Single swaps in a nanobody against a DUF2384 domain-containing protein

The target was a DUF2384 domain-containing protein from Hyphomicrobiales, possibly just one domain of it: MKTLLNRLSIATGIGDNAPDEPGARVGYRLARMSKAARQRAEALRRIAIEDLGSSERADRWLSERVPFLGHRRPIDMMHTRKGTAAVEHTLFNMRHGIYS

The starting nanobody, numbered sequentially along its chain, was: QVQLQESGGGLVQAGGSLRLSCAGSGRISDFSIVAWFRQAPGKEREFVSSIALEVGVTVYRDSVKGRFTIARDNAANAVYLQMNSLKPEDTAVYYCAALDRATRPLYWGQGTQVTVSS

Co-folded model of the target and the binder:
């Protein structure tokens, strides 16, 4: 039971081991991604930095629960291609659409 | 230069339908997001709908939800906006915009007029 739950937490990013401080949480998640996922996530983080005005503001947003994403933290879902696409789409709508 | 071109605009009676299409000089699949915006005379441009092409996720402004559908048309190498149950309030110039996955700039079309008469 405990070992299976730990594996599911690591694979899904649901676990409680991630730091609460935004910059530390972002770093923790990025370090545990595959090379391809990390490249996509880092590129998207650079876009978030430009859109939100600083790395601190970007990492705060990436680490907070977002209602449009079902109250998930963007950084906790960016280990997958679909999760990264959903986060990119949310940033697009914040910049150009219904959230701005 | 990469250019987007909208088509399918025109004059239609209230309750009618139109289908707008957005095509580019390259493959539409090279964009990560395609979106539709509109601008009525004397008003600011407003978001209508967007699609994340890799995964097919869509977003709509509340006032068009249930009436408009954004989708990819692979056969036509385009993204379309199906507009049903049109209202005079939908009268505007409709613009296609796309986000380039290889670079970051947002590309805009020149717009197509949609006019809904009562």
């Amino acid at each position: 039971m405990k070992t299976l739950l730990n594996r599911l937490s690591i694979a899904t990013g649901i676990g409680d081991n991630a730091p609460d401080e935004p910059g530390a949480r972002v770093g923790y998640r990025l370090a545990r991604m595959s090379k391809a996922a990390r490249q996509r996530a880092e590129a998207l983080r650079r876009i978030a930095i430009e859109d939100l005005g600083s790395s601190e503001r970007a990492d705060r947003w990436l680490s907070e629960r977002v209602p449009f994403l079902g109250h998930r933290r963007p950084i906790d879902m960016m280990h997958t291609r679909k999760g990264t696409a959903a986060v990119e789409h949310t940033l697009f709508n914040m910049r150009h659409g219904i959230y701005s | 230069q990469v250019q987007l071109q909208e088509s399918g605009g025109g004059l239609v009676q209230a309750g009618g339908s139109l289908r707008l299409s957005c095509a580019g000089s390259g493959r539409i699949s090279d964009f990560s997001i395609v979106a539709w915006f509109r601008q009525a005379p004397g008003k600011e441009r407003e978001f209508v709908s967007s699609i994340a092409l890799e995964v097919g996720v869509t977003v709509y402004r509340d006032s068009v939800k249930g009436r408009f559908t954004i989708a990819r048309d692979n056969a036509a190498n385009a993204v379309y906006l199906q507009m049903n149950s049109l209202k005079p309030e939908d009268t505007a110039v409709y613009y296609c915009a796309a986000l380039d996955r290889a670079t970051r700039p947002l590309y805009w079309g020149q717009g197509t007029q949609v006019t809904v008469s009562s």

All structures and outcomes here came from comparing computed models of the complex, and none was measured.

When leucine was introduced in place of the binder's Glu54, in CDR2, the predicted complex was tighter. Glutamate had lain against the target's Arg81 and formed a salt bridge with it. Leucine gave up the bridge but touched Arg81, Lys82 and Ala85. Arginine and lysine have greasy stems, so this wider contact may have offset the lost charge pair and a few contacts that dropped away elsewhere. The variant became the parent, meaning the best design so far and the basis for the next comparison.

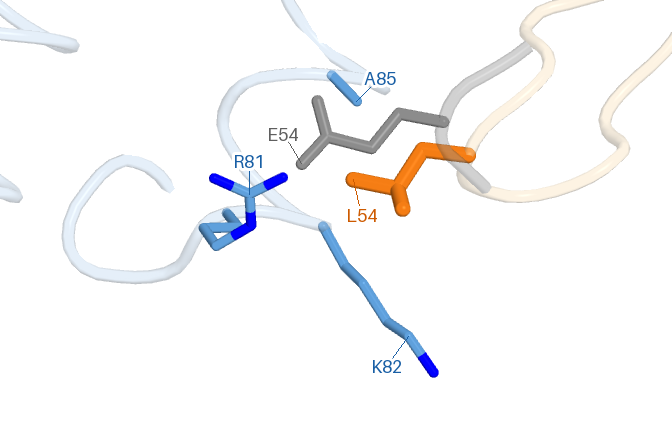
Leucine in place of Glu54 beside the target's Arg81, Lys82 and Ala85, with the old side chain gray, the new one orange and target residues blue. These views use one predicted model apiece and draw its polar contacts as dashes; a bond that most other predictions lack is treated as absent in the text.

What tyrosine in place of Ala52, also in CDR2, did to predicted binding was reduce it sharply. The binder's alanine had rested against the target's His89, whereas the tyrosine variant could not be placed on the target with confidence. A large ring probably had no room where a methyl group had sat.

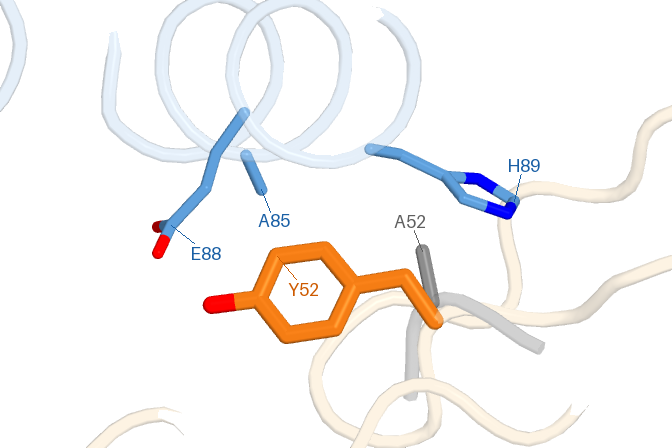
Tyrosine in place of Ala52, with the target's Ala85, Glu88 and His89.

Next came isoleucine in place of the binder's Val55, and its modelled binding was stronger than the parent's. In the parent, this CDR2 valine had touched only the target's Lys82. Isoleucine, one carbon longer, also reached Ala85 and Ala86. Alanines leave a low, nonpolar patch on a helix, which the extra carbon seemed to cover well. This swap was carried forward alongside Leu54.

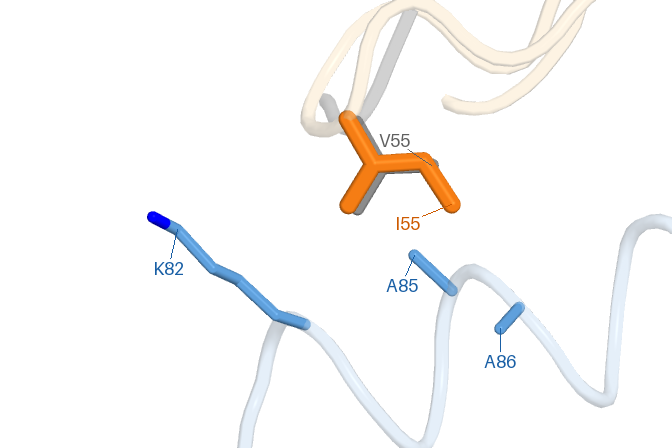
Isoleucine in place of Val55, with the target's Lys82, Ala85 and Ala86.

For the variant with histidine in place of Ile33, in CDR1, the predicted affinity declined steeply. The binder's isoleucine had nestled against the target's Glu88, His89 and Phe92. Histidine gave no reliable model of the complex, so its contacts could not be read. A flat, polar ring was presumably a poor substitute for a branched hydrocarbon in so central a spot.

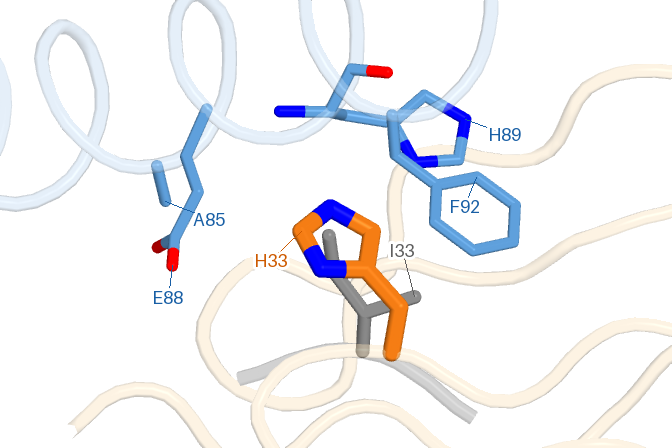
Histidine in place of Ile33, with the target's Ala85, Glu88, His89 and Phe92.

With asparagine in place of the binder's Leu54, computed binding deteriorated. Leucine's contact with the target's Arg81, Lys82 and Ala85 shrank to a faint brush with Ala85. Asparagine offered neither leucine's nonpolar surface nor the original glutamate's charge, which likely left it little to hold on with.

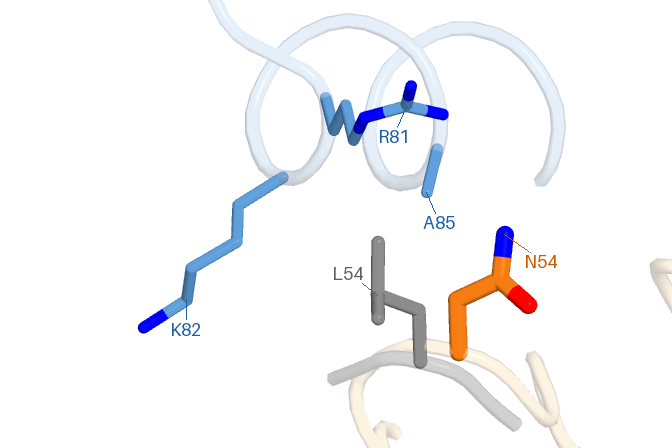
Asparagine in place of Leu54, with the target's Arg81, Lys82 and Ala85.

In the variant with leucine in place of Asp100, in CDR3, the predicted interaction was greatly strengthened. Aspartate had made no consistent contact, and leucine itself only grazed the target's Glu88. The gains lay further along the loop: the binder's Ala102 settled on the target's Ala43 and made a backbone hydrogen bond to Glu88, while the binder's Arg104 regained its packing against the target's Glu50. Removing a negative charge near Glu88 may have let the loop lie closer. The parent now carried Leu54, Ile55 and Leu100.

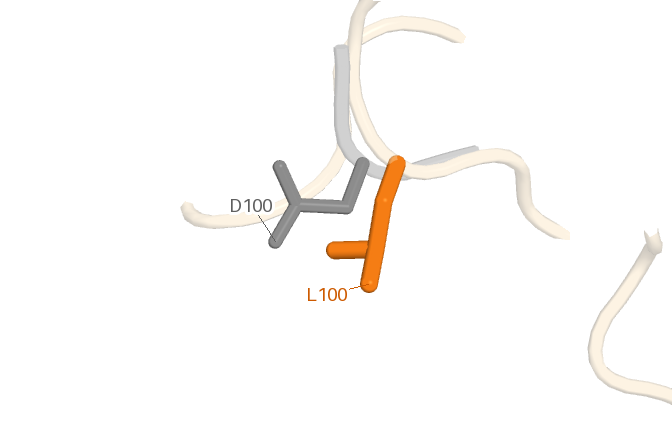
Leucine in place of Asp100, with no target residue near enough to be drawn.

When tyrosine went in place of the binder's Arg104, in CDR3, the modelled complex was weaker. Arginine had lain against the target's Ile47 and Glu50 and formed salt bridges with Glu50 and Asp51, despite the like charge of the target's Arg95 nearby. Tyrosine found no lasting contact. The binder's Ala102 also left Ala43, although its Thr103 now touched that residue and its Leu99 met Glu88. The acidic patch apparently called for a positive partner.

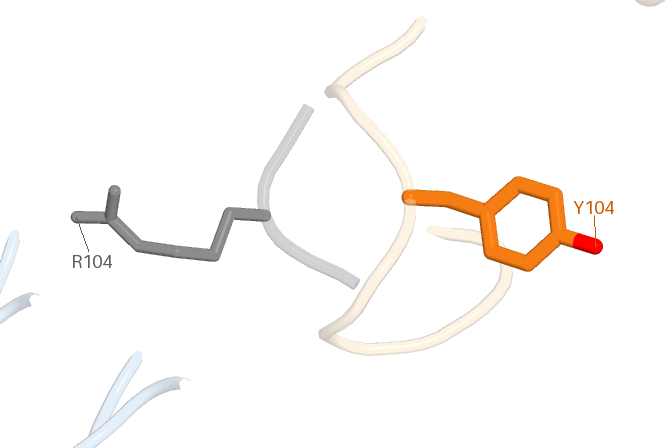
Tyrosine in place of Arg104, with the old binder laid onto the new pose and no target residue near enough to be drawn.

The effect of valine in place of the binder's Ala52 was to reduce predicted binding. Valine kept the contact with the target's His89 and added Ala85, and the binder's Leu99 picked up Glu88. However, the binder's Ser50 lost its hydrogen bond to Asn93 and its contact with Phe92, and the binder's Phe47 came off His96. Taken with the tyrosine result, this suggested that even modest bulk here pushed neighbours off the target.

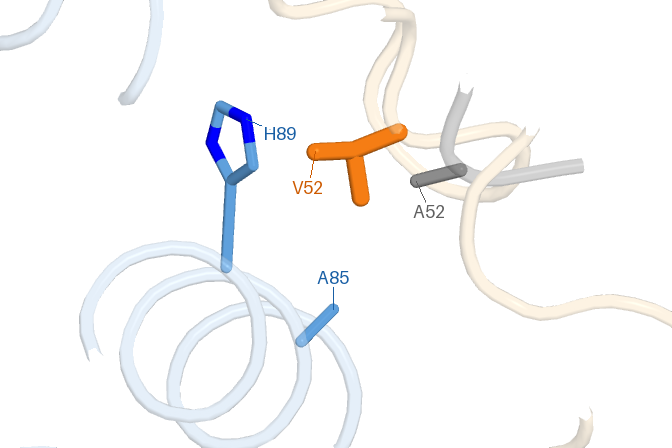
Valine in place of Ala52, with the target's Ala85 and His89.

The next variant had serine in place of the binder's Ala102, and its computed binding was weaker than the parent's. The backbone hydrogen bond to the target's Glu88 survived, but the contact with Ala43 was lost, and a new one between the binder's Leu99 and Glu88 did not compensate. A plain methyl group probably suited that nonpolar spot better than a side chain bearing a hydroxyl.

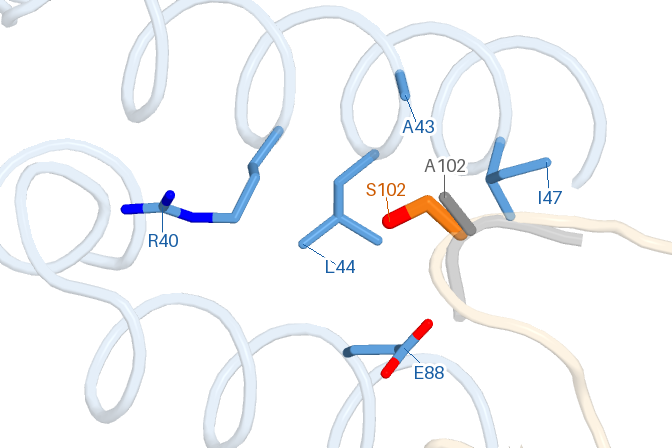
Serine in place of Ala102, with the target's Arg40, Ala43, Leu44, Ile47 and Glu88.

For isoleucine in place of Ser32, in CDR1, the predicted affinity fell a long way. The binder's serine had hydrogen-bonded to the target's Glu88, and isoleucine could only lean against it. CDR3 suffered too: Ala102 lost both Ala43 and its backbone bond to Glu88, and Arg104 slipped off the target's Ile47. The small hydroxyl may have held Glu88 where both loops could use it.

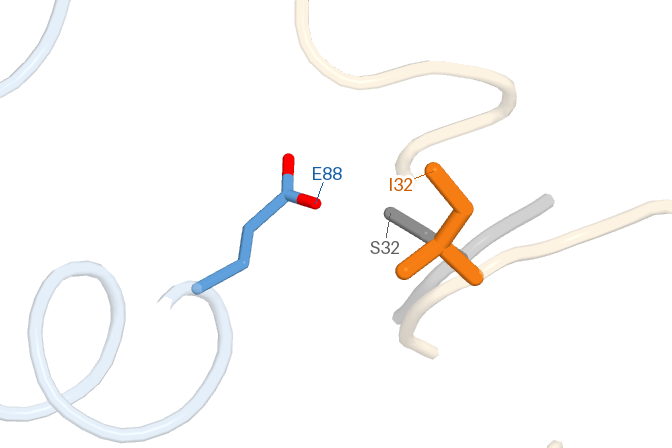
Isoleucine in place of Ser32, with the target's Glu88.

With arginine in place of the binder's Ser50, in CDR2, modelled binding deteriorated badly. Serine had hydrogen-bonded to the target's His89 and Asn93 while sitting against Phe92. The arginine variant yielded no trustworthy arrangement of the two proteins, most likely because a long, charged side chain could not fit into such close quarters.

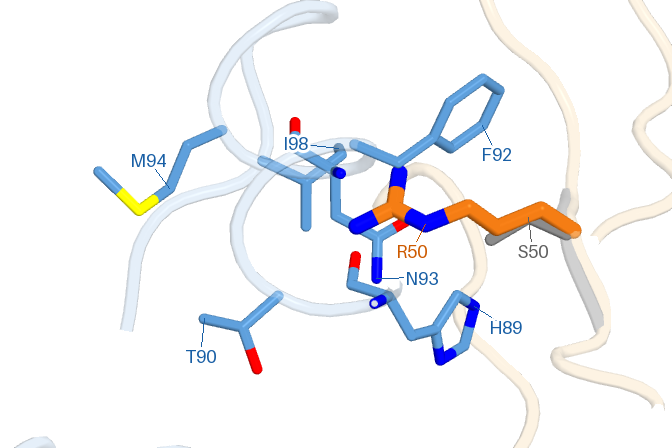
Arginine in place of Ser50, with the variant laid onto the earlier design's pose beside the target's His89, Thr90, Phe92, Asn93, Met94 and Ile98.

In the variant with aspartate in place of that same Ser50, the predicted interaction was weakened. Aspartate kept the hydrogen bonds to the target's His89 and Asn93 and packed against both His89 and Phe92, while the binder's Val59 lost touch with His89. The contacts alone hardly explained the decline. Burying a charge costs energy, though, and a preference for a small, neutral residue would fit both swaps at this position.

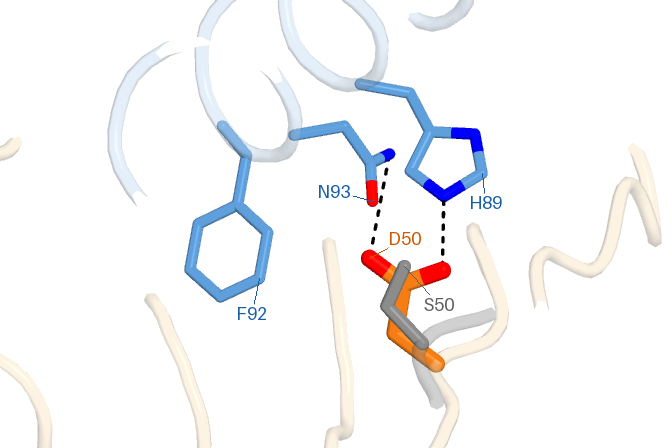
Aspartate in place of Ser50, with the target's His89, Phe92 and Asn93.

When aspartate was put in place of Leu99, in CDR3, the computed complex was much weaker. The binder's leucine had only skimmed the target's Glu88, Phe92 and Arg95, but aspartate brought a negative charge close to Glu88. The binder's Ala102 lost Ala43 and packed against Glu88 instead. Repulsion plausibly disturbed the loop, so even a position with little direct contact could be sensitive to charge.

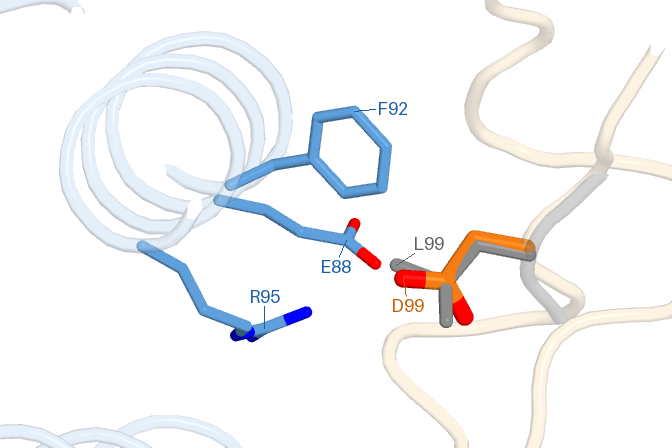
Aspartate in place of Leu99, with the target's Glu88, Phe92 and Arg95.

What glutamate in place of the binder's Leu54 did to predicted binding was essentially nothing. This reversal restored the salt bridge with the target's Arg81 and gave up Lys82 and Ala85. Leucine's earlier advantage did not reappear now that Ile55 and Leu100 were present, perhaps because Ile55 also covered Lys82 and Ala85. Either a charge pair or nonpolar packing seemed workable here, and the parent kept leucine.

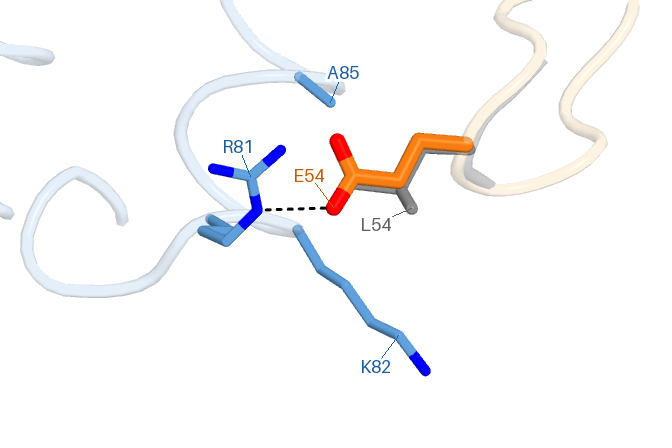
Glutamate in place of Leu54, with the target's Arg81, Lys82 and Ala85.

Threonine was then tried in place of the binder's Ala102, and modelled binding was weaker than the parent's. Both the contact with the target's Ala43 and the backbone bond to Glu88 disappeared, although the binder's Leu99 again moved against Glu88. As with serine, a larger, more polar side chain appeared unable to tuck in where alanine had.

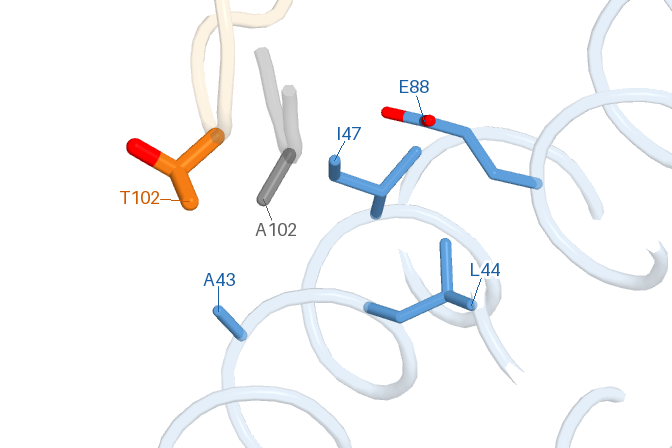
Threonine in place of Ala102, with the target's Ala43, Leu44, Ile47 and Glu88.

For threonine in place of the binder's Ile51, in CDR2, the predicted affinity held steady. Each residue made only glancing contact with the target's His89. Elsewhere, the binder's Leu99 gained Phe92 and its Val59 lost His89. This side chain probably contributed little to the interface, and the swap was not carried forward.

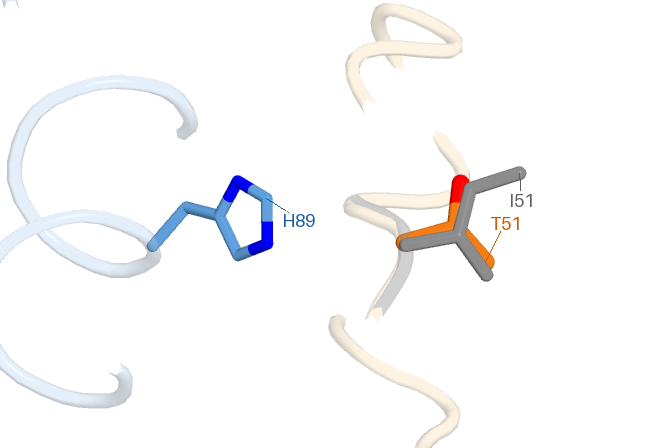
Threonine in place of Ile51, with the target's His89.

With threonine in place of the binder's Val57, also in CDR2, computed binding remained comparable. Valine had rested on the target's His89, and the similarly shaped threonine hydrogen-bonded to it instead. Once more the binder's Leu99 gained Phe92 while its Val59 lost His89. Trading nonpolar contact for a hydrogen bond looked like an even exchange, and the parent kept valine.

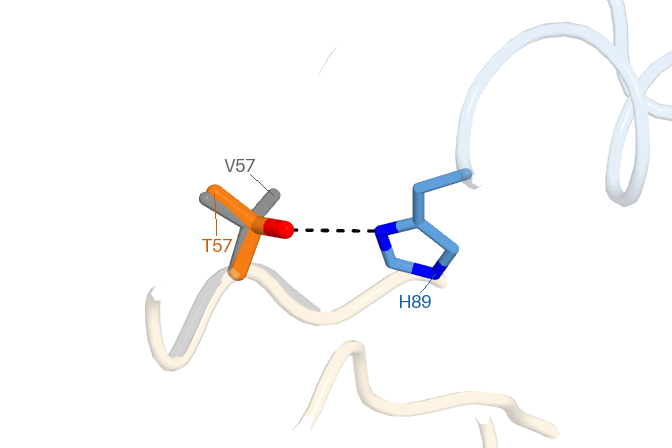
Threonine in place of Val57, with the target's His89.

In the variant with threonine in place of Leu106, in CDR3, the predicted interaction was weakened. The binder's leucine had lain against the target's Phe92, whereas threonine made no persistent contact. It was probably too short and too polar to cover the aromatic ring.

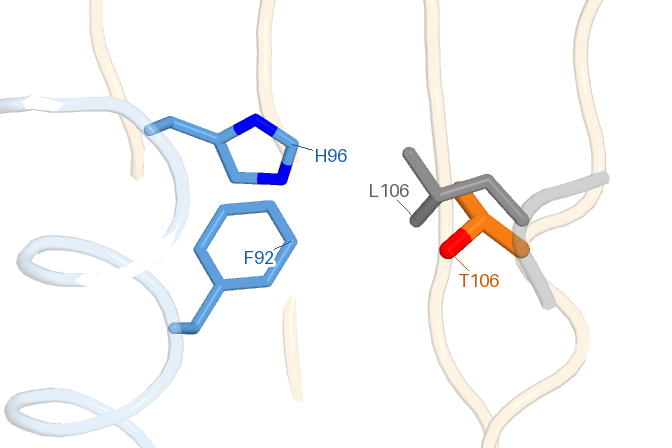
Threonine in place of Leu106, with the target's Phe92 and His96.

When glycine was introduced in place of the binder's Leu106, the modelled complex was weaker. With no side chain, the position lost the target's Phe92, and a new contact between that ring and the binder's Leu99 did not make up for it. Both swaps pointed to a need for nonpolar reach here, though glycine may also have loosened the loop.

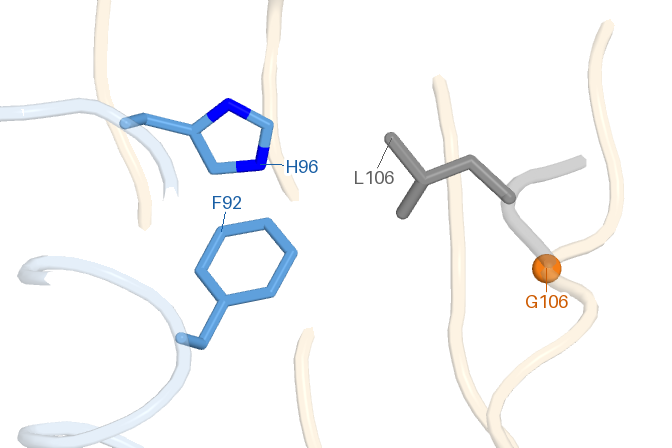
Glycine in place of Leu106, with the target's Phe92 and His96.

The best design overall had leucine in place of Glu54, isoleucine in place of Val55 and leucine in place of Asp100. Its interface was modelled with confidence, and its predicted binding was far stronger than that of the starting nanobody.

Its sequence was: QVQLQESGGGLVQAGGSLRLSCAGSGRISDFSIVAWFRQAPGKEREFVSSIALLIGVTVYRDSVKGRFTIARDNAANAVYLQMNSLKPEDTAVYYCAALLRATRPLYWGQGTQVTVSS

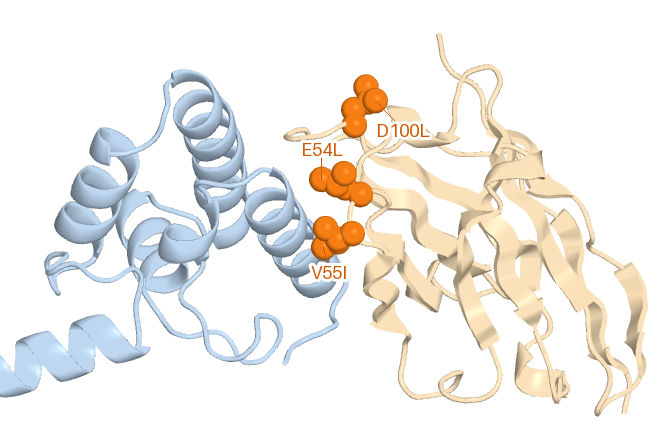
The whole final complex, with the target pale blue, the binder pale orange and the side chains that differ from the start as orange spheres.

The predictions favored a binder that fitted closely around the target's helical stretch from Arg81 to His96. Nonpolar side chains at binder positions 33, 35, 37 and 106 covered the target's Phe92, with Ile33 and Leu106 both costly to replace. The binder's Phe47 and Val59 continued that cover toward Ile98, though neither was varied. Near the target's His89, the models preferred a small, neutral hydrogen-bonding residue at binder position 50 and alanine at 52, while 51 and 57 tolerated threonine. Toward the target's Lys82, Ala85 and Ala86, they favored isoleucine at 55, with either leucine or glutamate at 54 beside Arg81.

Around the target's Glu88, the predictions favored hydrogen bonds from the binder's Ser32 and the backbone of Ala102, whose methyl group also met Ala43, and leucine over aspartate at both 99 and 100. The target's Glu50 and Asp51 were best served by a positive side chain, arginine, at binder position 104. The things to avoid were negative charge near Glu88, bulk at 32, 52 or 102, charge at 50, and neutral polar replacements at 33, 54, 102 or 106.